The target, a 2Fe-2S ferredoxin-type domain-containing protein from Burkholderiales: MSGGDDSAAPLAAGPFEALVEPGGFRFAAPATQGLVKSAQLAGVRLPSSCRNGTCRACLCKLVSGRIAYPIEWPGLSADEKAEGFILPCVAQPRSDVVIDAPAARPLTA

The starting design, a 66-residue minibinder: QHHPPMPVIRYRKFLEIEMKIARFIDANPHASEKEIQRKTHELMQEYDREIAEAKARLAALAAAQQ

The site on the target has a largely nonpolar middle, formed by Ala57, Leu59, Cys60, Phe85 and the loop from Ala101 to Ala103. Around it lie basic Arg45, Arg56, Lys61 and Arg105, and acidic Glu80, Glu83 and Asp100. The binder meets this surface with two helices. All structures and effects on binding here are computed, with no assay behind them. Each trial makes three substitutions in the current lead, the best binder so far, so its outcome belongs to the set.

## Trial 1

With valine in place of Phe14, leucine in place of Ile25 and alanine in place of Met44, predicted affinity falls sharply. On the first helix, Val14 reaches the target's Leu59 and Phe85 but loses Cys60, Asp100 and Pro102. On the second, Ala44 keeps only target Ala57. Shrinking both side chains probably leaves the middle underfilled, although Leu25 adds a contact with target Arg45.

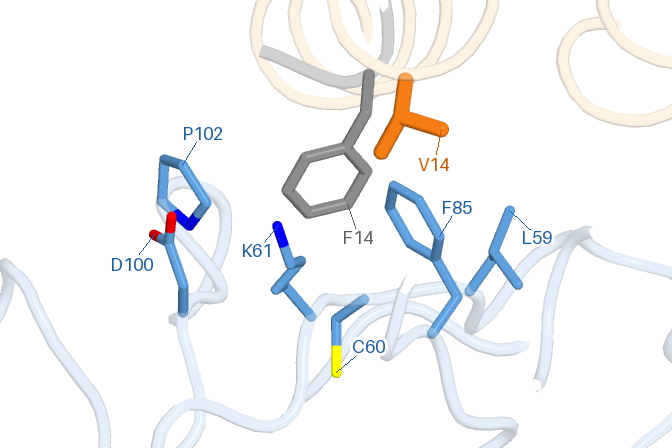
Valine in place of Phe14 near target Leu59, Cys60 and Phe85, with the old side chain gray, the new one orange and target residues blue. These views use one predicted model apiece and draw its polar contacts as dashes; a bond that most other predictions lack is treated as absent in the text.

## Trial 2

Aspartate in place of Tyr11, methionine in place of Leu15 and glutamine in place of Asp48 leave predicted affinity about level. Position 11 trades its packing and its hydrogen bond to target Asp100 for a salt bridge with target Lys61. Met15 settles against target Pro102, while Gln48 touches target Arg56 without the former charge pairing. Gains and losses may cancel, and the starting design remains the current lead.

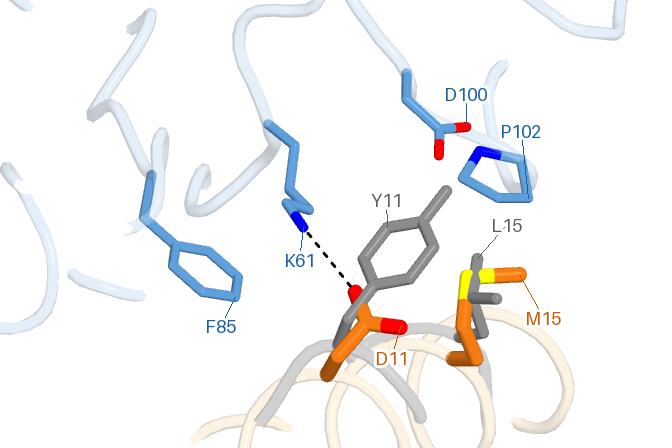
Aspartate in place of Tyr11 and methionine in place of Leu15, near target Lys61, Asp100 and Pro102.

## Trial 3

Histidine in place of Glu18, aspartate in place of Gln37 and phenylalanine in place of Met44 are predicted to stabilize the complex. His18 keeps glutamate's hydrogen bond to the target backbone at Ala103, adds another at Leu59 and reaches Pro47. A ring with two nitrogens plausibly suits this gap between backbone segments better than a carboxylate does. Asp37 bonds to target Ser49 and pairs with Arg51, while Phe44 covers target Ala57 and Leu59. All three are carried forward.

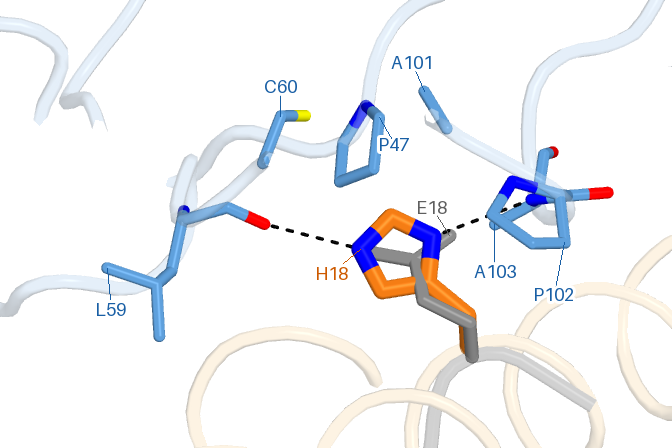
Histidine in place of Glu18, among target Pro47, Leu59, Pro102 and Ala103.

## Trial 4

A variant with histidine in place of Tyr11, glutamate in place of Asp26 and phenylalanine in place of Tyr47 is predicted to bind about as well as the current lead, and is not kept. His11 hydrogen-bonds to target Lys61, where tyrosine rested. Glu26 preserves the salt bridge to target Arg105, and Phe47 still lies against target Leu59, suggesting that the lost hydroxyl matters little.

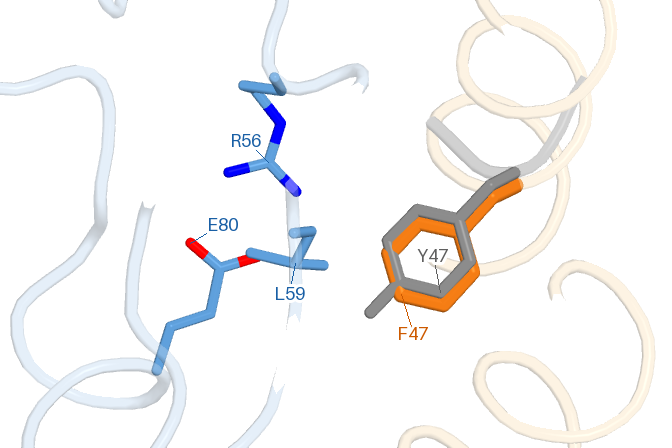
Phenylalanine in place of Tyr47, near target Arg56, Leu59 and Glu80.

## Trial 5

Lysine in place of Leu15, asparagine in place of Ile25 and lysine in place of Phe44 are predicted to destabilize the complex greatly. Lys15 gains a salt bridge with target Asp100, and Lys44 a hydrogen bond to the backbone of target Leu59. These may not repay the cost of stripping water from a charge beside the target's Ala57 and Leu59. Asn25 also loses isoleucine's hold on target Arg105.

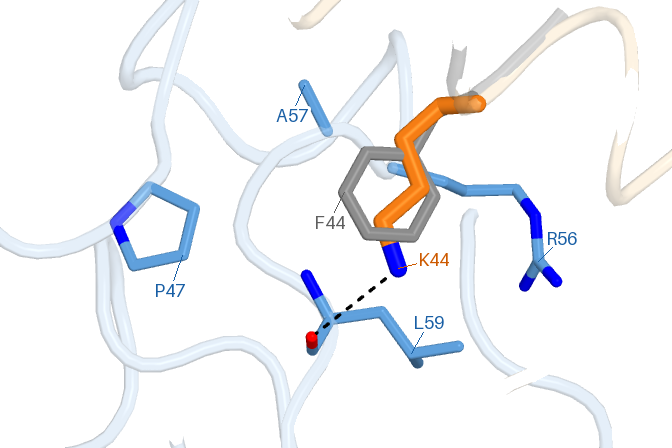
Lysine in place of Phe44, beside target Arg56, Ala57 and Leu59.

## Trial 6

With phenylalanine in place of Ile17, isoleucine in place of Thr40 and glutamate in place of Asp48, predicted affinity rises, and all three enter the current lead. The contacts do not readily explain why. Phe17 only grazes target Ala57, and Ile40 meets target Pro47 and Ala57 more lightly than threonine did. Glu48 keeps the bridge to target Arg56 but approaches the like-charged Glu80, which binder Arg10 now touches again.

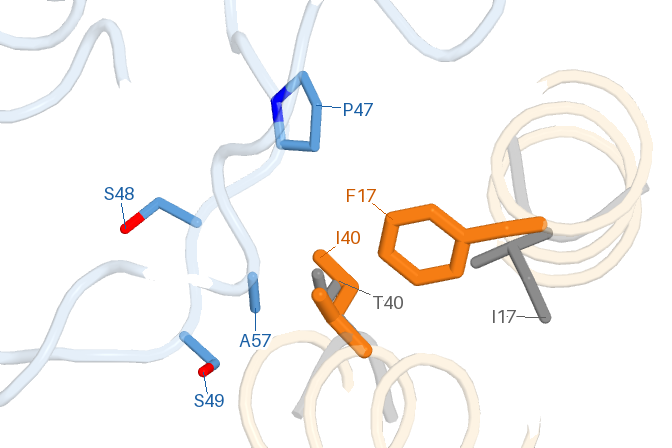
Isoleucine in place of Thr40 and phenylalanine in place of Ile17, near target Pro47, Ser48, Ser49 and Ala57.

## Trial 7

Given leucine in place of Phe14, asparagine in place of His41 and arginine in place of Glu48, the design is expected to be a much weaker binder. Phe14 spanned the target's Leu59, Cys60, Lys61, Phe85, Asp100 and Pro102, whereas leucine merely brushes Leu59. Arg48 forfeits the salt bridge with target Arg56, and a new hydrogen bond to that arginine from Asn41 appears to be poor compensation.

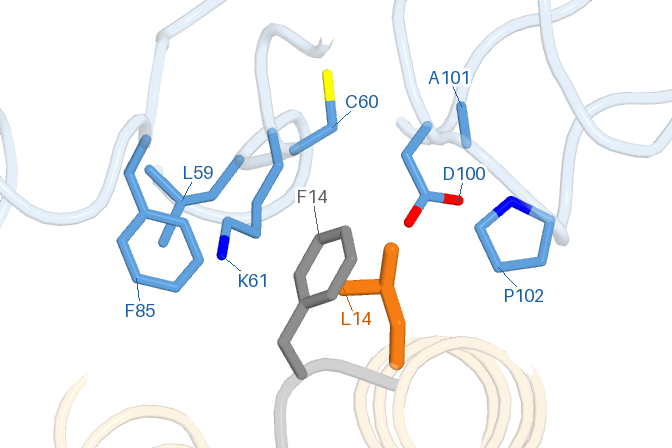
Leucine in place of Phe14, near target Leu59, Phe85 and Pro102.

## Trial 8

Valine in place of Phe14, proline in place of Ile21 and valine in place of Ala22 make predicted affinity fall steeply. The variant cannot be placed reliably on the target, so its contacts are unknown. It lacks the broad ring at position 14, and proline may distort the first helix where Ile21 met target Ala103.

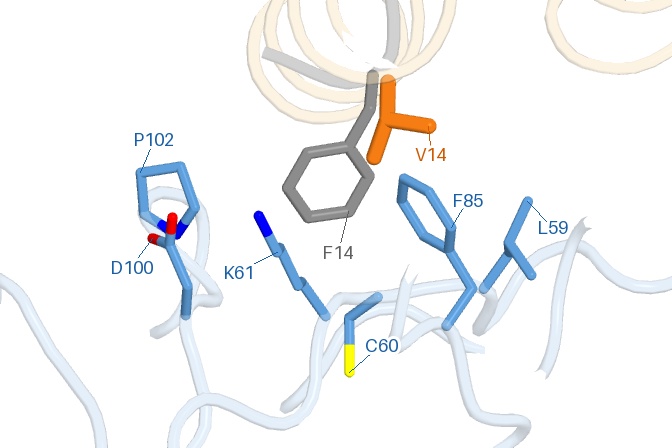
Valine in place of Phe14, shown with target Leu59, Cys60 and Phe85.

## Trial 9

With serine in place of Ala22, methionine in place of Ile40 and leucine in place of Glu48, the design is predicted to bind worse. Light contacts become firmer, as Ser22 hydrogen-bonds to target Arg105 and Met40 lies against target Pro47 and Ser48. However, the salt bridges from position 48 to target Arg56 and from binder Asp37 to target Arg51 both disappear, which may outweigh those gains.

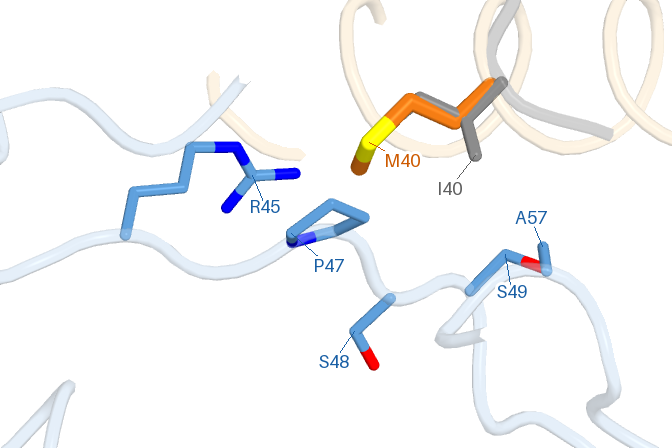
Methionine in place of Ile40, beside target Pro47, Ser48 and Ser49.

## Trial 10

Serine in place of Pro5, tryptophan in place of Phe14 and glutamate in place of Asp37 yield what is expected to be a stronger binder, and it becomes the current lead. Trp14 retains all of phenylalanine's partners and adds a hydrogen bond to the backbone of target Leu59. Its indole, a broad ring bearing an NH donor, is the likeliest source of the gain, though it is not tested alone. Ser5, in a loop, has no lasting contact, and Glu37 exchanges the bridge to target Arg51 for contact with Ser49.

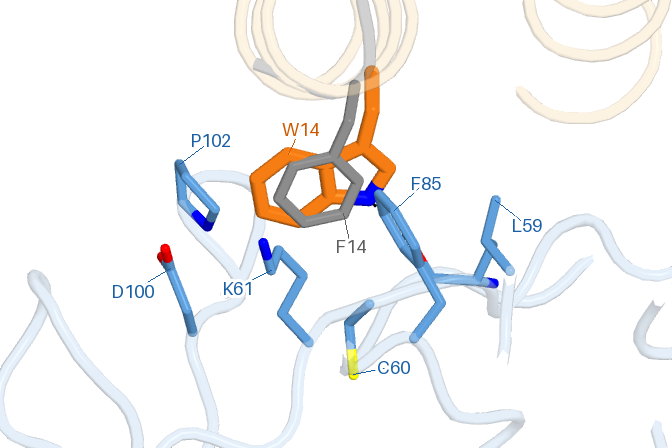
Tryptophan in place of Phe14, among target Leu59, Cys60, Lys61, Phe85, Asp100 and Pro102.

## Trial 11

Lysine in place of Pro7, phenylalanine in place of Leu15 and arginine in place of Glu37 are predicted to destabilize the complex severely. The replaced residues touched the target's Glu83, Pro102 and Ser49, respectively, but no dependable arrangement emerges for the variant. Repulsion between Arg37 and target Arg51 is one possible cause.

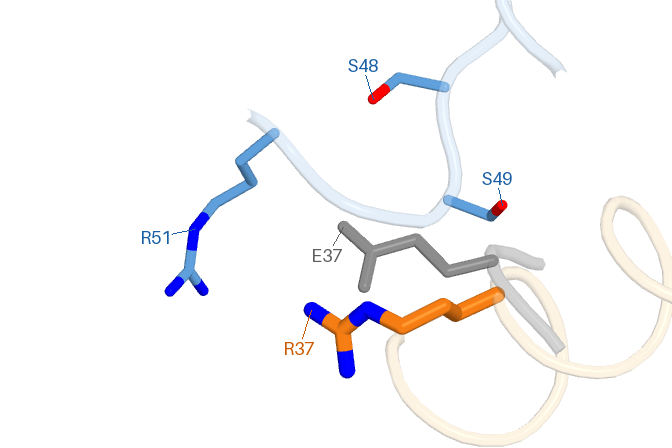
Arginine in place of Glu37 near target Ser48, Ser49 and Arg51, with the variant overlaid on the current lead's pose.

## Trial 12

With glutamate in place of Arg10, glutamate in place of Asp26 and histidine in place of Phe44, the design is predicted to bind far worse, and its position on the target is uncertain. Arg10 lay against target Glu80 and paired with Glu83, so an acid there would probably be repelled. His44 also offers target Leu59 a more polar ring. Glu26, tolerated in trial 4, is less suspect.

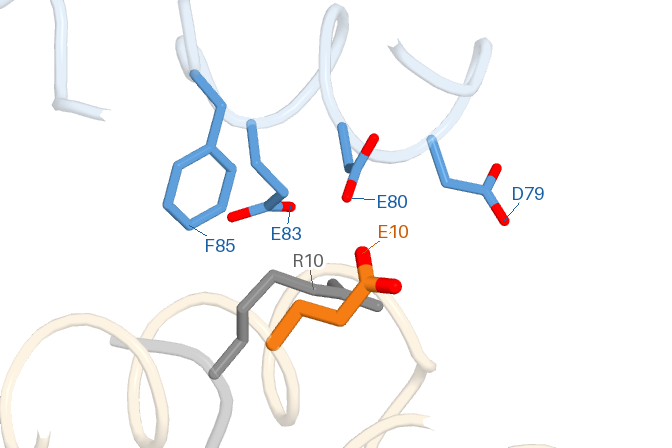
Glutamate in place of Arg10, shown with target Asp79, Glu80, Glu83 and Phe85.

## Trial 13

Methionine in place of both Trp14 and His18, with valine in place of Ile21, brings a large fall in predicted affinity. Met14 reaches only target Cys60 and Phe85. Met18 occupies much the same space as histidine, and Val21 still meets target Ala103. Yet the rings' hydrogen bonds to the target backbone at Leu59 and Ala103 are gone, suggesting that nonpolar filling alone is insufficient.

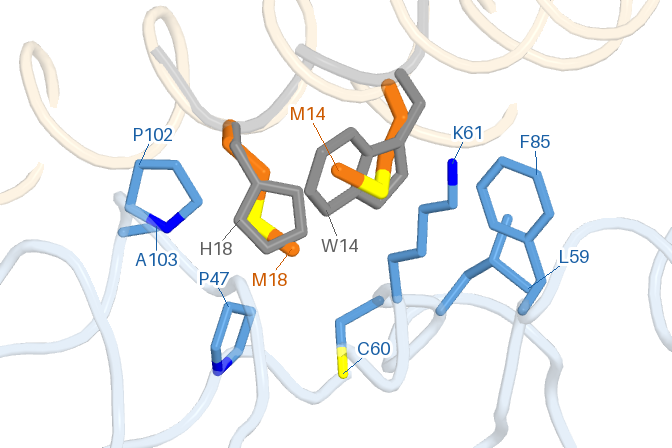
Methionine in place of His18 and of Trp14, near target Leu59, Phe85 and Ala103.

## Trial 14

A design with phenylalanine in place of Leu15 and leucine in place of both Glu33 and Ile36 is expected to be a far weaker binder. Phe15 and Leu36 keep their predecessors' partners, target Pro102 and Arg45. The clearest loss is the salt bridge from Glu33 to target Arg45, a plausible cause, since Leu33 offers only a glancing contact with target Arg51.

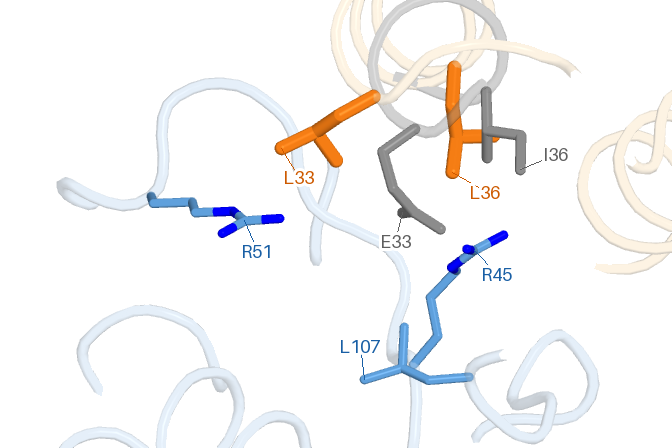
Leucine in place of Glu33 and of Ile36, near target Arg45, Arg51 and Leu107.

## Trial 15

With lysine in place of Leu15, glutamine in place of Ala22 and aspartate in place of Glu48, predicted affinity falls. The contacts give no clear reason. Lys15 still meets target Pro102, Asp48 still pairs with target Arg56, and Gln22 gains packing and a hydrogen bond to the backbone of Pro102. Binder Ile40 does lose touch with target Ser49.

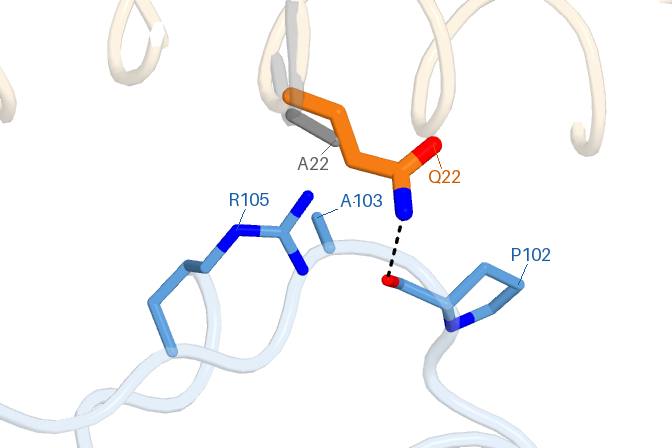
Glutamine in place of Ala22, beside target Pro102, Ala103 and Arg105.

## Trial 16

Phenylalanine in place of both Trp14 and Tyr47, with glutamine in place of Ile21, is predicted to destabilize the complex greatly. Phe14 gives up the hydrogen bond to target Leu59 and the contact with Lys61, while Gln21 brings a polar amide against the target's nonpolar Pro47 and Ala103. Either seems a likelier cause than Phe47, which stays on target Leu59 and was tolerated in trial 4.

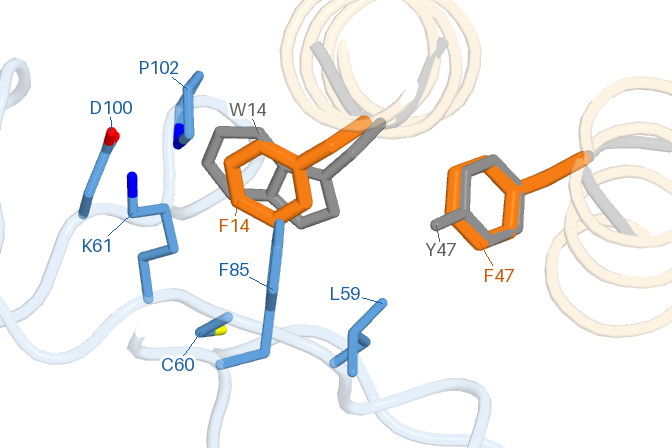
Phenylalanine in place of Trp14 and of Tyr47, near target Leu59, Lys61 and Phe85.

## Trial 17

Carrying leucine in place of Asp26, glycine in place of Glu33 and asparagine in place of Glu48, the design is predicted to bind much worse. No trustworthy complex is obtained. The substitutions remove the acidic partners of the target's Arg105, Arg45 and Arg56 at once, and glycine may also loosen the second helix.

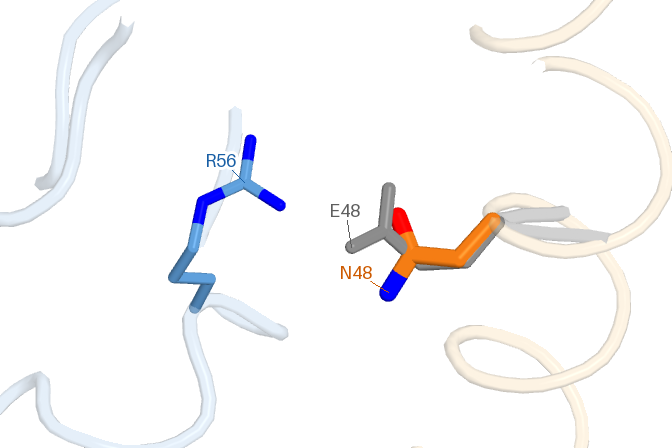
Asparagine in place of Glu48 near target Arg56, with the variant superimposed on the current lead's pose.

## Trial 18

Tyrosine in place of Trp14, aspartate in place of Glu37 and asparagine in place of Phe44 are expected to give a weaker binder. Tyr14 bonds to the target backbone at Lys61 and Asp100 instead of Leu59, and loses Pro102. Asp37 restores the bridge to target Arg51. Asn44 bonds to the backbone of target Arg56 but leaves Leu59. The added polar contacts apparently cannot replace the lost nonpolar cover.

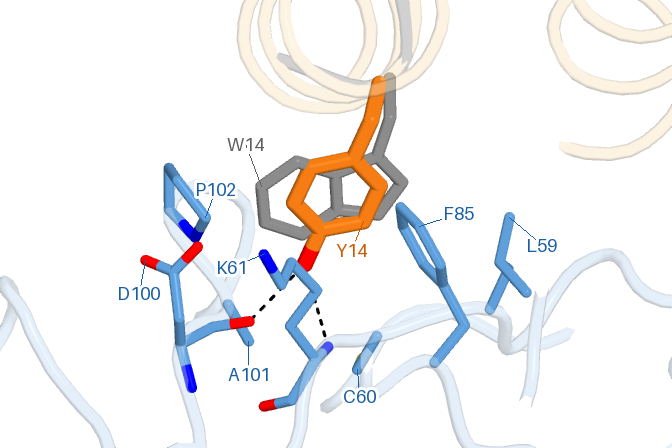
Tyrosine in place of Trp14, near target Leu59, Lys61, Asp100 and Pro102.

## Trial 19

With threonine in place of Glu33, methionine in place of Glu37 and leucine in place of Ile40, predicted affinity falls sharply, and the modelled complex is too uncertain to read. Threonine cannot reproduce the salt bridge to target Arg45, a loss shared with trials 14 and 17. The other substitutions may disturb the fit against target Ser48 and Ser49.

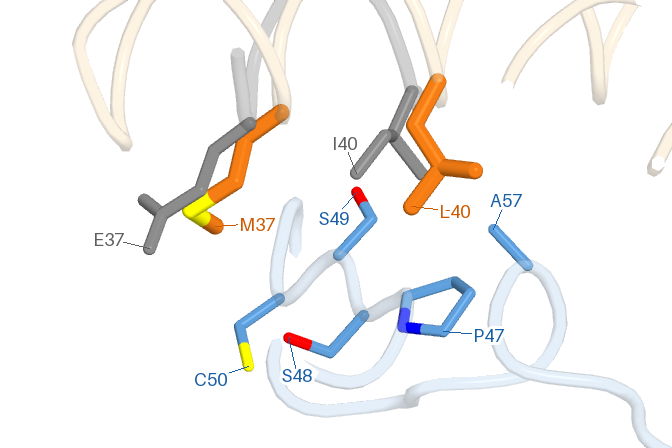
Leucine in place of Ile40 and methionine in place of Glu37 near target Pro47, Ser48 and Ser49, overlaid on the current lead's pose.

## The resulting design

The best design overall comes from trial 10 and is predicted to bind far better than the start, with a confidently modelled interface. It carries Ser5, Trp14, Phe17, His18, Glu37, Ile40, Phe44 and Glu48, accumulated in trials 3, 6 and 10.

Its sequence: QHHPSMPVIRYRKWLEFHMKIARFIDANPHASEKEIERKIHELFQEYEREIAEAKARLAALAAAQQ

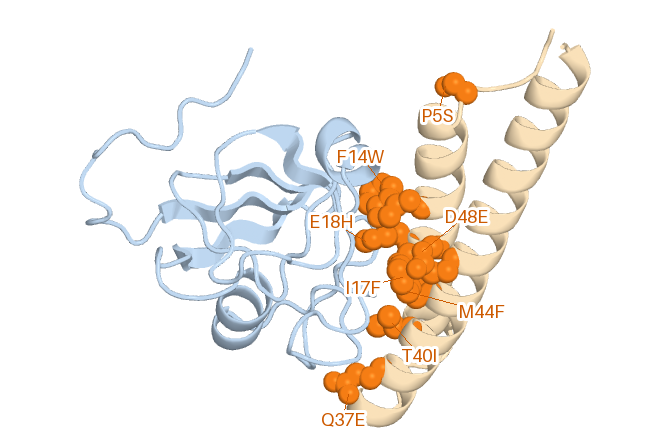
The final complex, with the target pale blue, the binder pale orange and side chains that differ from the start as orange spheres.

The predictions favor a binder with three rings at the center of its interface. Tryptophan at 14 fills the surface between target Phe85 and Pro102 and bonds to the backbone of Leu59. Histidine at 18 links the target backbone at Leu59 and Ala103, and phenylalanine at 44 covers target Ala57 and Leu59. Nonpolar side chains at binder positions 21 and 25 appear to extend this core.

At the rim, they favor complementary charge: acids at binder positions 26, 33 and 48 for the target's Arg105, Arg45 and Arg56, and arginine at 10 for its Glu83. Binder position 11 seems permissive, and 47 appears to accept tyrosine or phenylalanine. Although no substitution is tested alone, the predictions argue against shrinking position 14, making 44 small or polar, putting proline within the first helix, removing those rim charges, or buying new hydrogen bonds at the expense of central packing.